Biochemist: What surface of the target does this antibody cover?

Structural biologist: A patch of strands and loops on a Bacillales protein annotated as phosphoribosylglycinamide formyltransferase. It combines exposed backbone with aromatic, aliphatic and charged side chains.

Biochemist: The target sequence is: MENMFENDSDVILEKLRAICLALPEAVELIDGFGHNTFKVNGKSFVISGESDKGFRLSFKSDRKTQEFLLHNDYFFRTPYIGQHGWVSIQNPAGEQWDELTGLIQEAYLRAAPKRLVKQWMESREKE

The starting antibody Fv is: VH: EVTLKESGPALVKPTQTLTLTCTFSGFSLSTAGAVAGWIRQPPGKALEWLANIHDEDIEFYNPSLKNRLTISKDTSKNQVVLTMTNMDPVDTATYYCARPENGAVAVWGQGTMVTVSS VL: DIQMTQSPSSLSASVGDRVTITCLASEDGYNSVAWYQQKPGKAPKLLIYAASTLQSGVPSRFSGSGSGTDYTLTISSLQPEDFATYYCQQNSLFILTFGGGTKVEIK

In silico complex, binder last:
Amino acid sequence: MENMFENDSDVILEKLRAICLALPEAVELIDGFGHNTFKVNGKSFVISGESDKGFRLSFKSDRKTQEFLLHNDYFFRTPYIGQHGWVSIQNPAGEQWDELTGLIQEAYLRAAPKRLVKQWMESREKE
Amino acid sequence: EVTLKESGPALVKPTQTLTLTCTFSGFSLSTAGAVAGWIRQPPGKALEWLANIHDEDIEFYNPSLKNRLTISKDTSKNQVVLTMTNMDPVDTATYYCARPENGAVAVWGQGTMVTVSS
Amino acid sequence: DIQMTQSPSSLSASVGDRVTITCLASEDGYNSVAWYQQKPGKAPKLLIYAASTLQSGVPSRFSGSGSGTDYTLTISSLQPEDFATYYCQQNSLFILTFGGGTKVEIK
């Protein structure tokens, strides 16, 4: 029962937007499959949307990091595109968001052009 | 208005490779989030999805067709190409080019009938 | 494997009847369901997308409902031009799955 509030798709999507759209030049669009897709420089780094089991969040990783993440039973290979390093989670909740924030930022950096990667790294050094 | 036109052979012999081309008009395949695909229908039978291609050249295939399919996109020609290997008479069907939008096929080509026989 | 079980496979109805066609998704059901009308010799025509959203230009007698695994297309008052085969379709993340079709015969 307590998971009902963490599984509300609108709430999850707003948390995801807060993370993704804070990243330089990241944009959201609805793709031809109906997904809430987050891109930088024309490249997707997060794909999300409704599923029969709730809200699915998918992020681009690499094959080595993917293998490591899949040791956690709440991560799974993204269907159909997992061979390209994509990882999925259903209904992210609670303290998973701290881990996901880091993973989403890494996904962004894999997709972003060198200019934006440098800009991101410099902004982090000023904290 | 968006239109889709299929082109390719009407007759293919068993074991040959089929190549179909779909030309898009009124819509650019380089549009962010764009999806294009192929669907077939054997005479008197149900619709069967074959493949989709996403705007980052990410390809998706019907698993039951066991690597017989290749889909590709040429954005400079605004075309999507389907290749299907090892054709068999059971592959006789009308082949439709498709443009999915919001998870549904909003625009269909008029279809091209492909017959597989000796 | 994702499957859409569509029923009935055929039905006969009179002009003015309320017609209901159902689709059941497998356990891997998804939220993006569409409905199509196909007349002989023609490409399918999109009627409903996202389970319940009416496509532009489609008469309001067509409606869609459902969620999870159970989906329904309703024609509130069947017209002579509604003789056709109807297909449901589910989007499963990146792939499409069609139901087996329902042939609607007038009279």

I number residues sequentially along each chain. What kind of evidence do we have?

Structural biologist: The structures and the effects on binding all come from calculation, with no measurement behind them. Each trial is compared with the incumbent, the best design so far.

Biochemist: What does light-chain F94V do to the starting design?

Structural biologist: Predicted affinity falls sharply. In CDR-L3, F94 lies against target F33, H35, I47, Y80 and I81, and with valine the antibody has no reliably modelled placement. A short, branched side chain probably cannot span the largely hydrophobic surface that the ring covers.

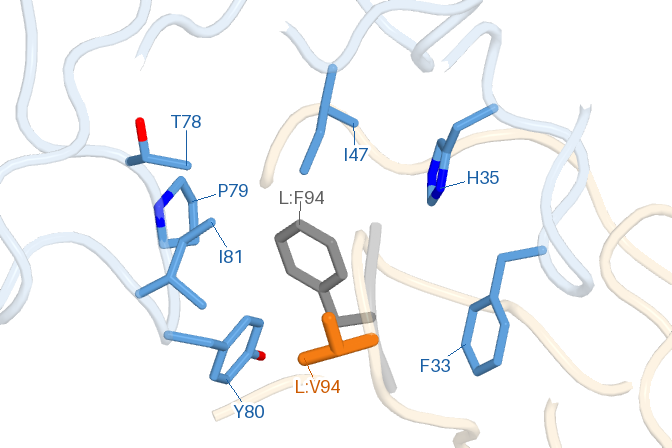
Light-chain F94V, with the old side chain in gray, the new one in orange, and target residues including F33, H35, Y80 and I81 in blue. Each close-up shows one of several predicted models, with close polar atoms joined by dashes; only those that persist from model to model count as bonds in the text.

Biochemist: And light-chain N91Y, in the same loop?

Structural biologist: It also brings a large fall in predicted affinity. N91 hydrogen-bonds to the backbone of target F33. The variant gives no trustworthy structure, but I suspect tyrosine is too long to preserve that bond and too bulky for the space.

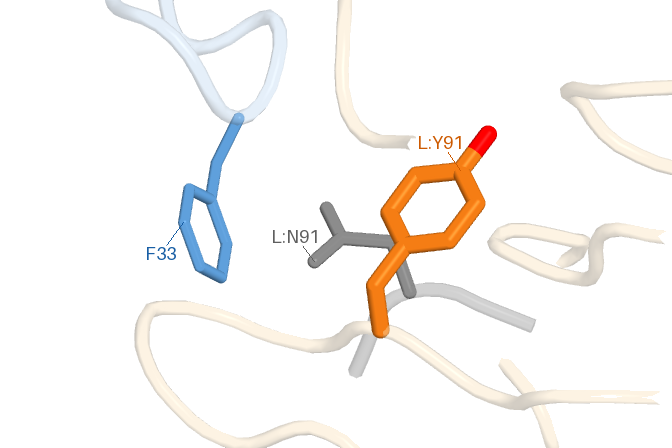
Light-chain N91Y beside target F33.

Biochemist: How does heavy-chain G103L fare?

Structural biologist: Predicted affinity falls steeply. G103, in CDR-H3, makes a backbone-to-backbone hydrogen bond with target G32, as do heavy-chain E101 and N102. How the leucine variant would sit is uncertain. Glycine has no side chain, which plausibly allows a close approach that leucine obstructs.

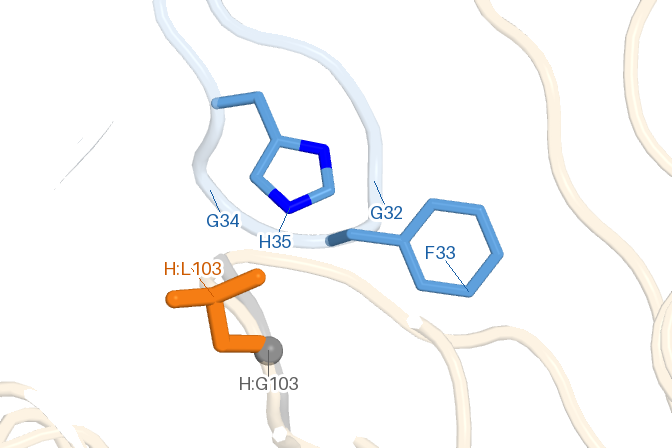
Heavy-chain G103L overlaid on the incumbent's pose, with target G32, F33, G34 and H35.

Biochemist: What about light-chain L93Q?

Structural biologist: Predicted affinity falls. This CDR-L3 leucine hydrogen-bonds through its backbone to target H35 and rests against H35, R56 and P79. No dependable arrangement emerges for glutamine. It has the same backbone groups, so the likelier cost is the loss of nonpolar packing.

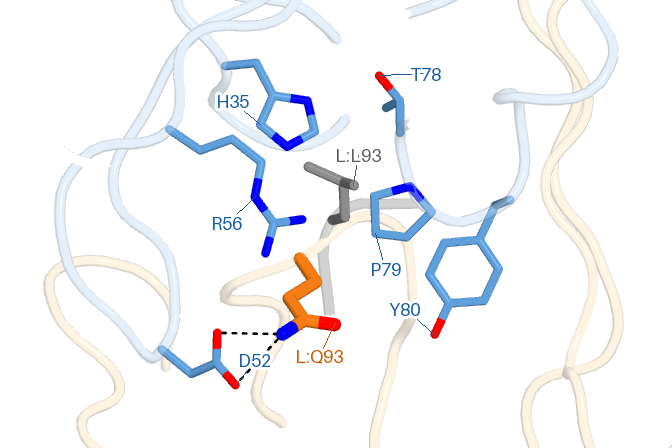
Light-chain L93Q among target H35, R56, P79 and Y80.

Biochemist: What happens with heavy-chain N52W?

Structural biologist: Again predicted affinity falls, leaving the starting design as the incumbent. Both side chains meet target F33 from CDR-H2, but with tryptophan the antibody shifts. Heavy-chain I58 gains contact with target I81 and W86, and heavy-chain P63 with target Y80. Meanwhile, heavy-chain V35 leaves target G32, heavy-chain H54 leaves target F33, and light-chain G29 loses a backbone hydrogen bond to target D52. Making room for the large ring seems to cost more than it returns.

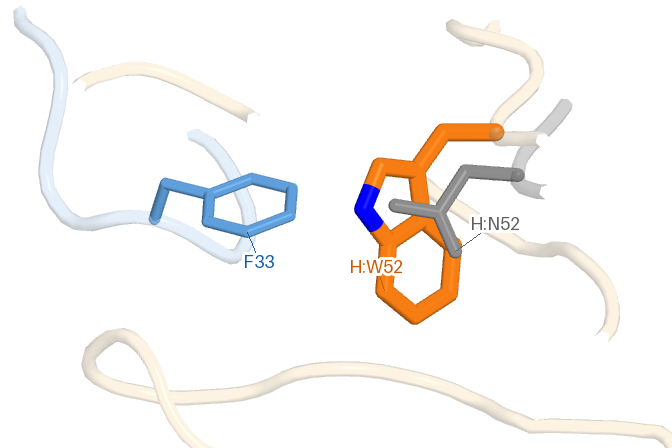
Heavy-chain N52W next to target F33.

Biochemist: How does heavy-chain F60V compare?

Structural biologist: Predicted affinity rises, and this variant becomes the incumbent. F60, in CDR-H2, touches target F33, Y80 and I81, whereas valine keeps only Y80. Elsewhere, heavy-chain D55 gains a hydrogen bond to target S44, and heavy-chain I58 and P63 reach target W86 and Y80, respectively. Heavy-chain H54 loses its hydrogen bond to target D31, and heavy-chain E56 loses its salt bridge to target K39 and its contact with K43. This mixed exchange does not clearly explain the gain.

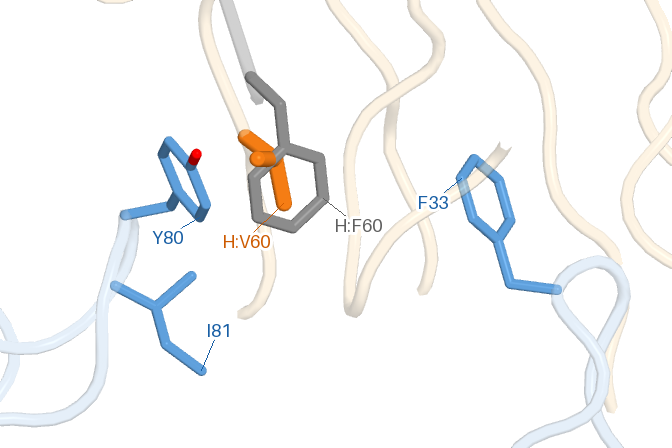
Heavy-chain F60V with target F33, Y80 and I81.

Biochemist: With V60 in place, what does heavy-chain P100N do?

Structural biologist: Predicted affinity holds about level, so proline stays. In the incumbent this CDR-H3 residue contacts target F33, while asparagine only grazes target G32. The proline contact appears to contribute little.

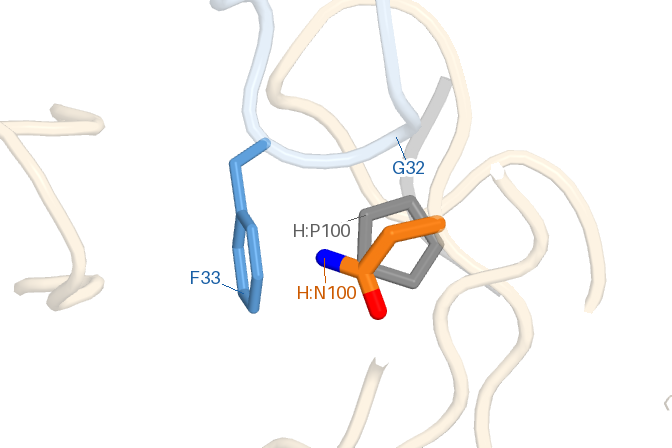
Heavy-chain P100N near target G32 and F33.

Biochemist: And heavy-chain G33S, in CDR-H1?

Structural biologist: There is no real movement in predicted affinity, and the change is not kept. Glycine skims target L29, D31, G32 and K39, and serine adds only a faint touch on I30. The backbone of heavy-chain A32 gains a hydrogen bond to target K39, while heavy-chain P63 parts from target Y80. A small side chain seems to fit without helping.

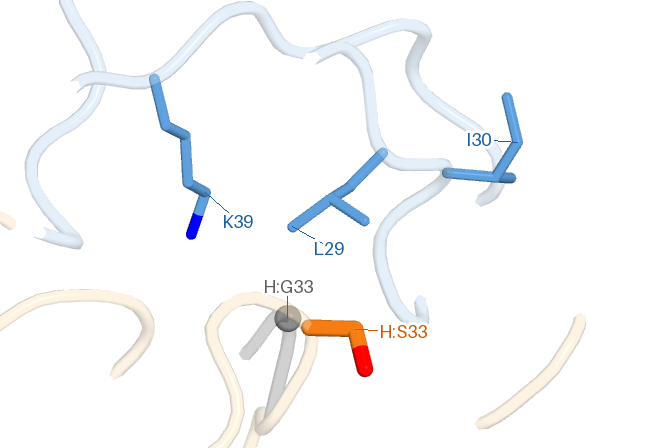
Heavy-chain G33S alongside target L29, I30 and K39.

Biochemist: What comes of heavy-chain H54D?

Structural biologist: Predicted affinity rises markedly, giving a new incumbent with both D54 and V60. Histidine at this CDR-H2 position leans on target F33, which aspartate hardly reaches. The antibody shifts, and heavy-chain E56 regains its salt bridge to target K39, packs against K43 and hydrogen-bonds to the backbone of S44. The contacts that heavy-chain D55, I58 and P63 gain with F60V disappear. A smaller, acidic residue may let the loop settle more favorably against the target's lysines.

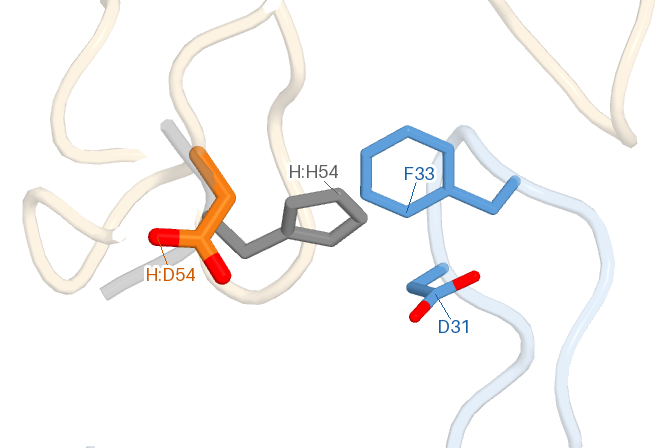
Heavy-chain H54D with target D31 and F33.

Biochemist: What is the effect of heavy-chain E56T nearby?

Structural biologist: A large fall in predicted affinity. Threonine still touches target K39 and K43, but lacks glutamate's salt bridge to K39 and its hydrogen bonds to S44. Among other adjustments, light-chain F94 loses contact with target Y80, and light-chain E27 comes near the like-charged target D52. Glutamate's charge and reach probably both matter.

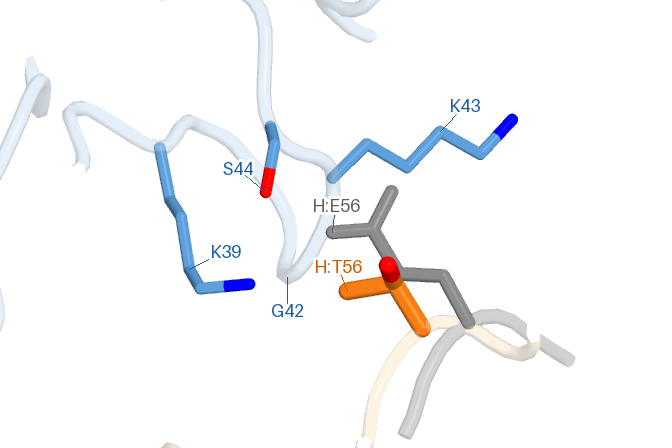
Heavy-chain E56T facing target K39, G42, K43 and S44.

Biochemist: And its neighbor, with heavy-chain D55W?

Structural biologist: Predicted affinity falls far below the incumbent's. D55 also forms a salt bridge with target K39, and the tryptophan variant cannot be placed with confidence. Lost charge, added bulk or both could be responsible, and this trial does not separate them.

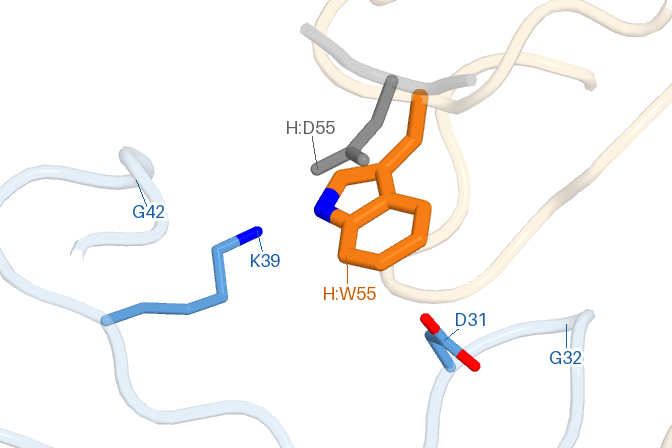
Heavy-chain D55W near target D31, G32, K39 and G42.

Biochemist: Back in CDR-L3, how does light-chain L93F do?

Structural biologist: It leaves predicted affinity much the same, so leucine remains. Both residues make the backbone hydrogen bond to target H35 and contact P79, with phenylalanine trading target Y80 for R56. Light-chain Y30 picks up target E50, and light-chain D28 loses target K53. Together with the glutamine result, this suggests that hydrophobic character matters more here than exact shape.

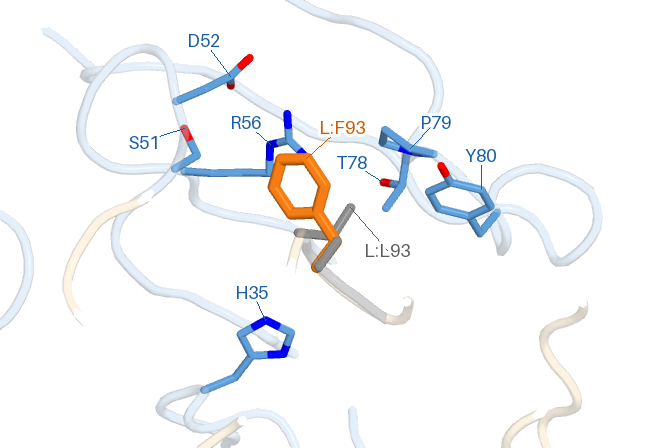
Light-chain L93F among target H35, R56, P79 and Y80.

Biochemist: What about heavy-chain I58N?

Structural biologist: Predicted affinity is essentially unchanged, and the incumbent stands. I58, in CDR-H2, only brushes target I81 and H84, and asparagine just brushes H84. There is apparently little packing to lose.

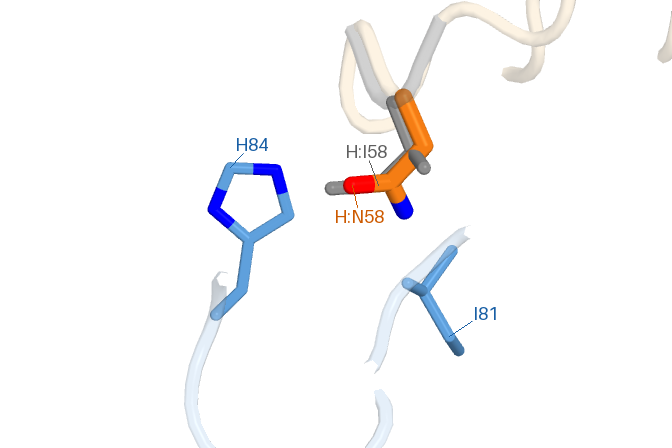
Heavy-chain I58N beside target I81 and H84.

Biochemist: What does light-chain G29K do?

Structural biologist: Predicted affinity stays roughly flat, so glycine is retained. In the incumbent this CDR-L1 residue makes only glancing contact with target D52. Lysine lightly touches target E50, S51 and D52 without forming a salt bridge, which may be why the opposite charge brings no benefit.

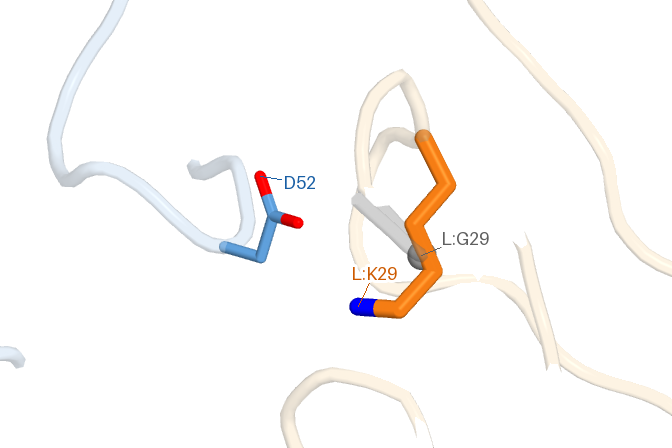
Light-chain G29K near target D52.

Biochemist: And heavy-chain V60F, on the incumbent carrying D54?

Structural biologist: Predicted affinity rises, and the change is kept. Valine touches only target Y80, while the restored ring covers F33, Y80 and I81. Heavy-chain D54 now rests against target F33 too, and heavy-chain E56 loses its packing against target S44 but keeps the hydrogen bonds. So valine is preferred alongside H54, and phenylalanine alongside D54. Perhaps the shift that accompanies D54 lets the ring fit while E56 stays paired with target K39.

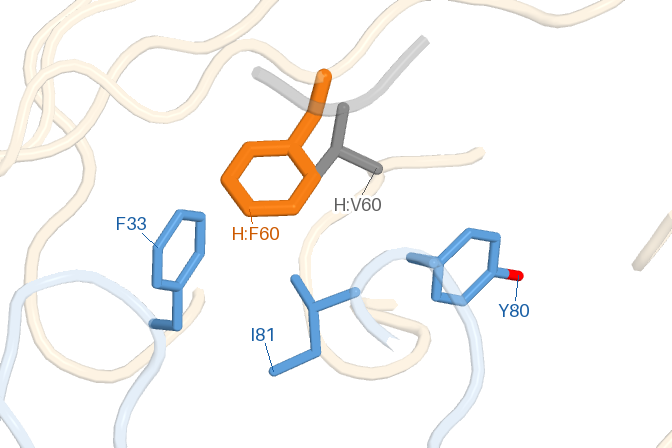
Heavy-chain V60F with target F33, Y80 and I81.

Biochemist: Which design ranks highest overall?

Structural biologist: This one: VH: EVTLKESGPALVKPTQTLTLTCTFSGFSLSTAGAVAGWIRQPPGKALEWLANIDDEDIEFYNPSLKNRLTISKDTSKNQVVLTMTNMDPVDTATYYCARPENGAVAVWGQGTMVTVSS VL: DIQMTQSPSSLSASVGDRVTITCLASEDGYNSVAWYQQKPGKAPKLLIYAASTLQSGVPSRFSGSGSGTDYTLTISSLQPEDFATYYCQQNSLFILTFGGGTKVEIK

It differs from the start only by heavy-chain H54D, because position 60 returns to phenylalanine. Its predicted affinity is far higher than the starting design's, and its interface is modelled with confidence.

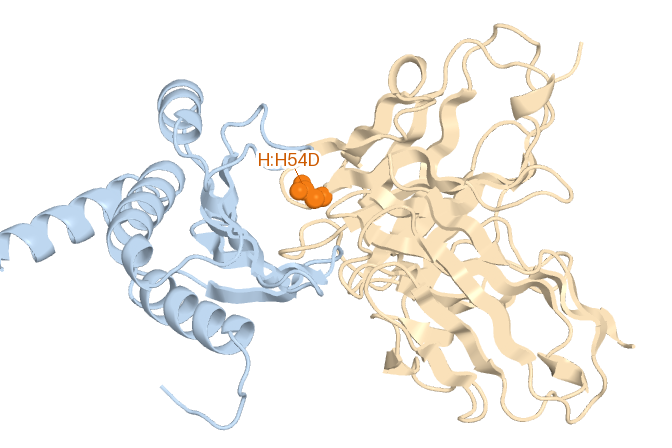
The whole final complex, with the target in pale blue, the antibody in pale orange and the side chain from heavy-chain H54D as orange spheres.

Biochemist: So what does this target want from a binder?

Structural biologist: The predictions favor a close fit around target G32 and F33, with backbone hydrogen bonds from heavy-chain 101 to 103, glycine at heavy-chain 103, and asparagine at light-chain 91 and heavy-chain 52. The bulkier replacements at these sites all lower predicted affinity.

Over target F33, P79, Y80 and I81, they favor hydrophobic cover: phenylalanine at light-chain 94, leucine or phenylalanine at light-chain 93, and phenylalanine at heavy-chain 60 provided heavy-chain 54 is aspartate. Toward target K39, K43 and S44, they favor an acidic CDR-H2, where heavy-chain D55 and E56 make the salt bridges and D54 seems to help indirectly.

They argue against removing the charges at heavy-chain 55 and 56, shrinking light-chain 94 or making light-chain 93 polar. The changes at heavy-chain 33, 58 and 100 and light-chain 29 are tolerated but offer no predicted gain.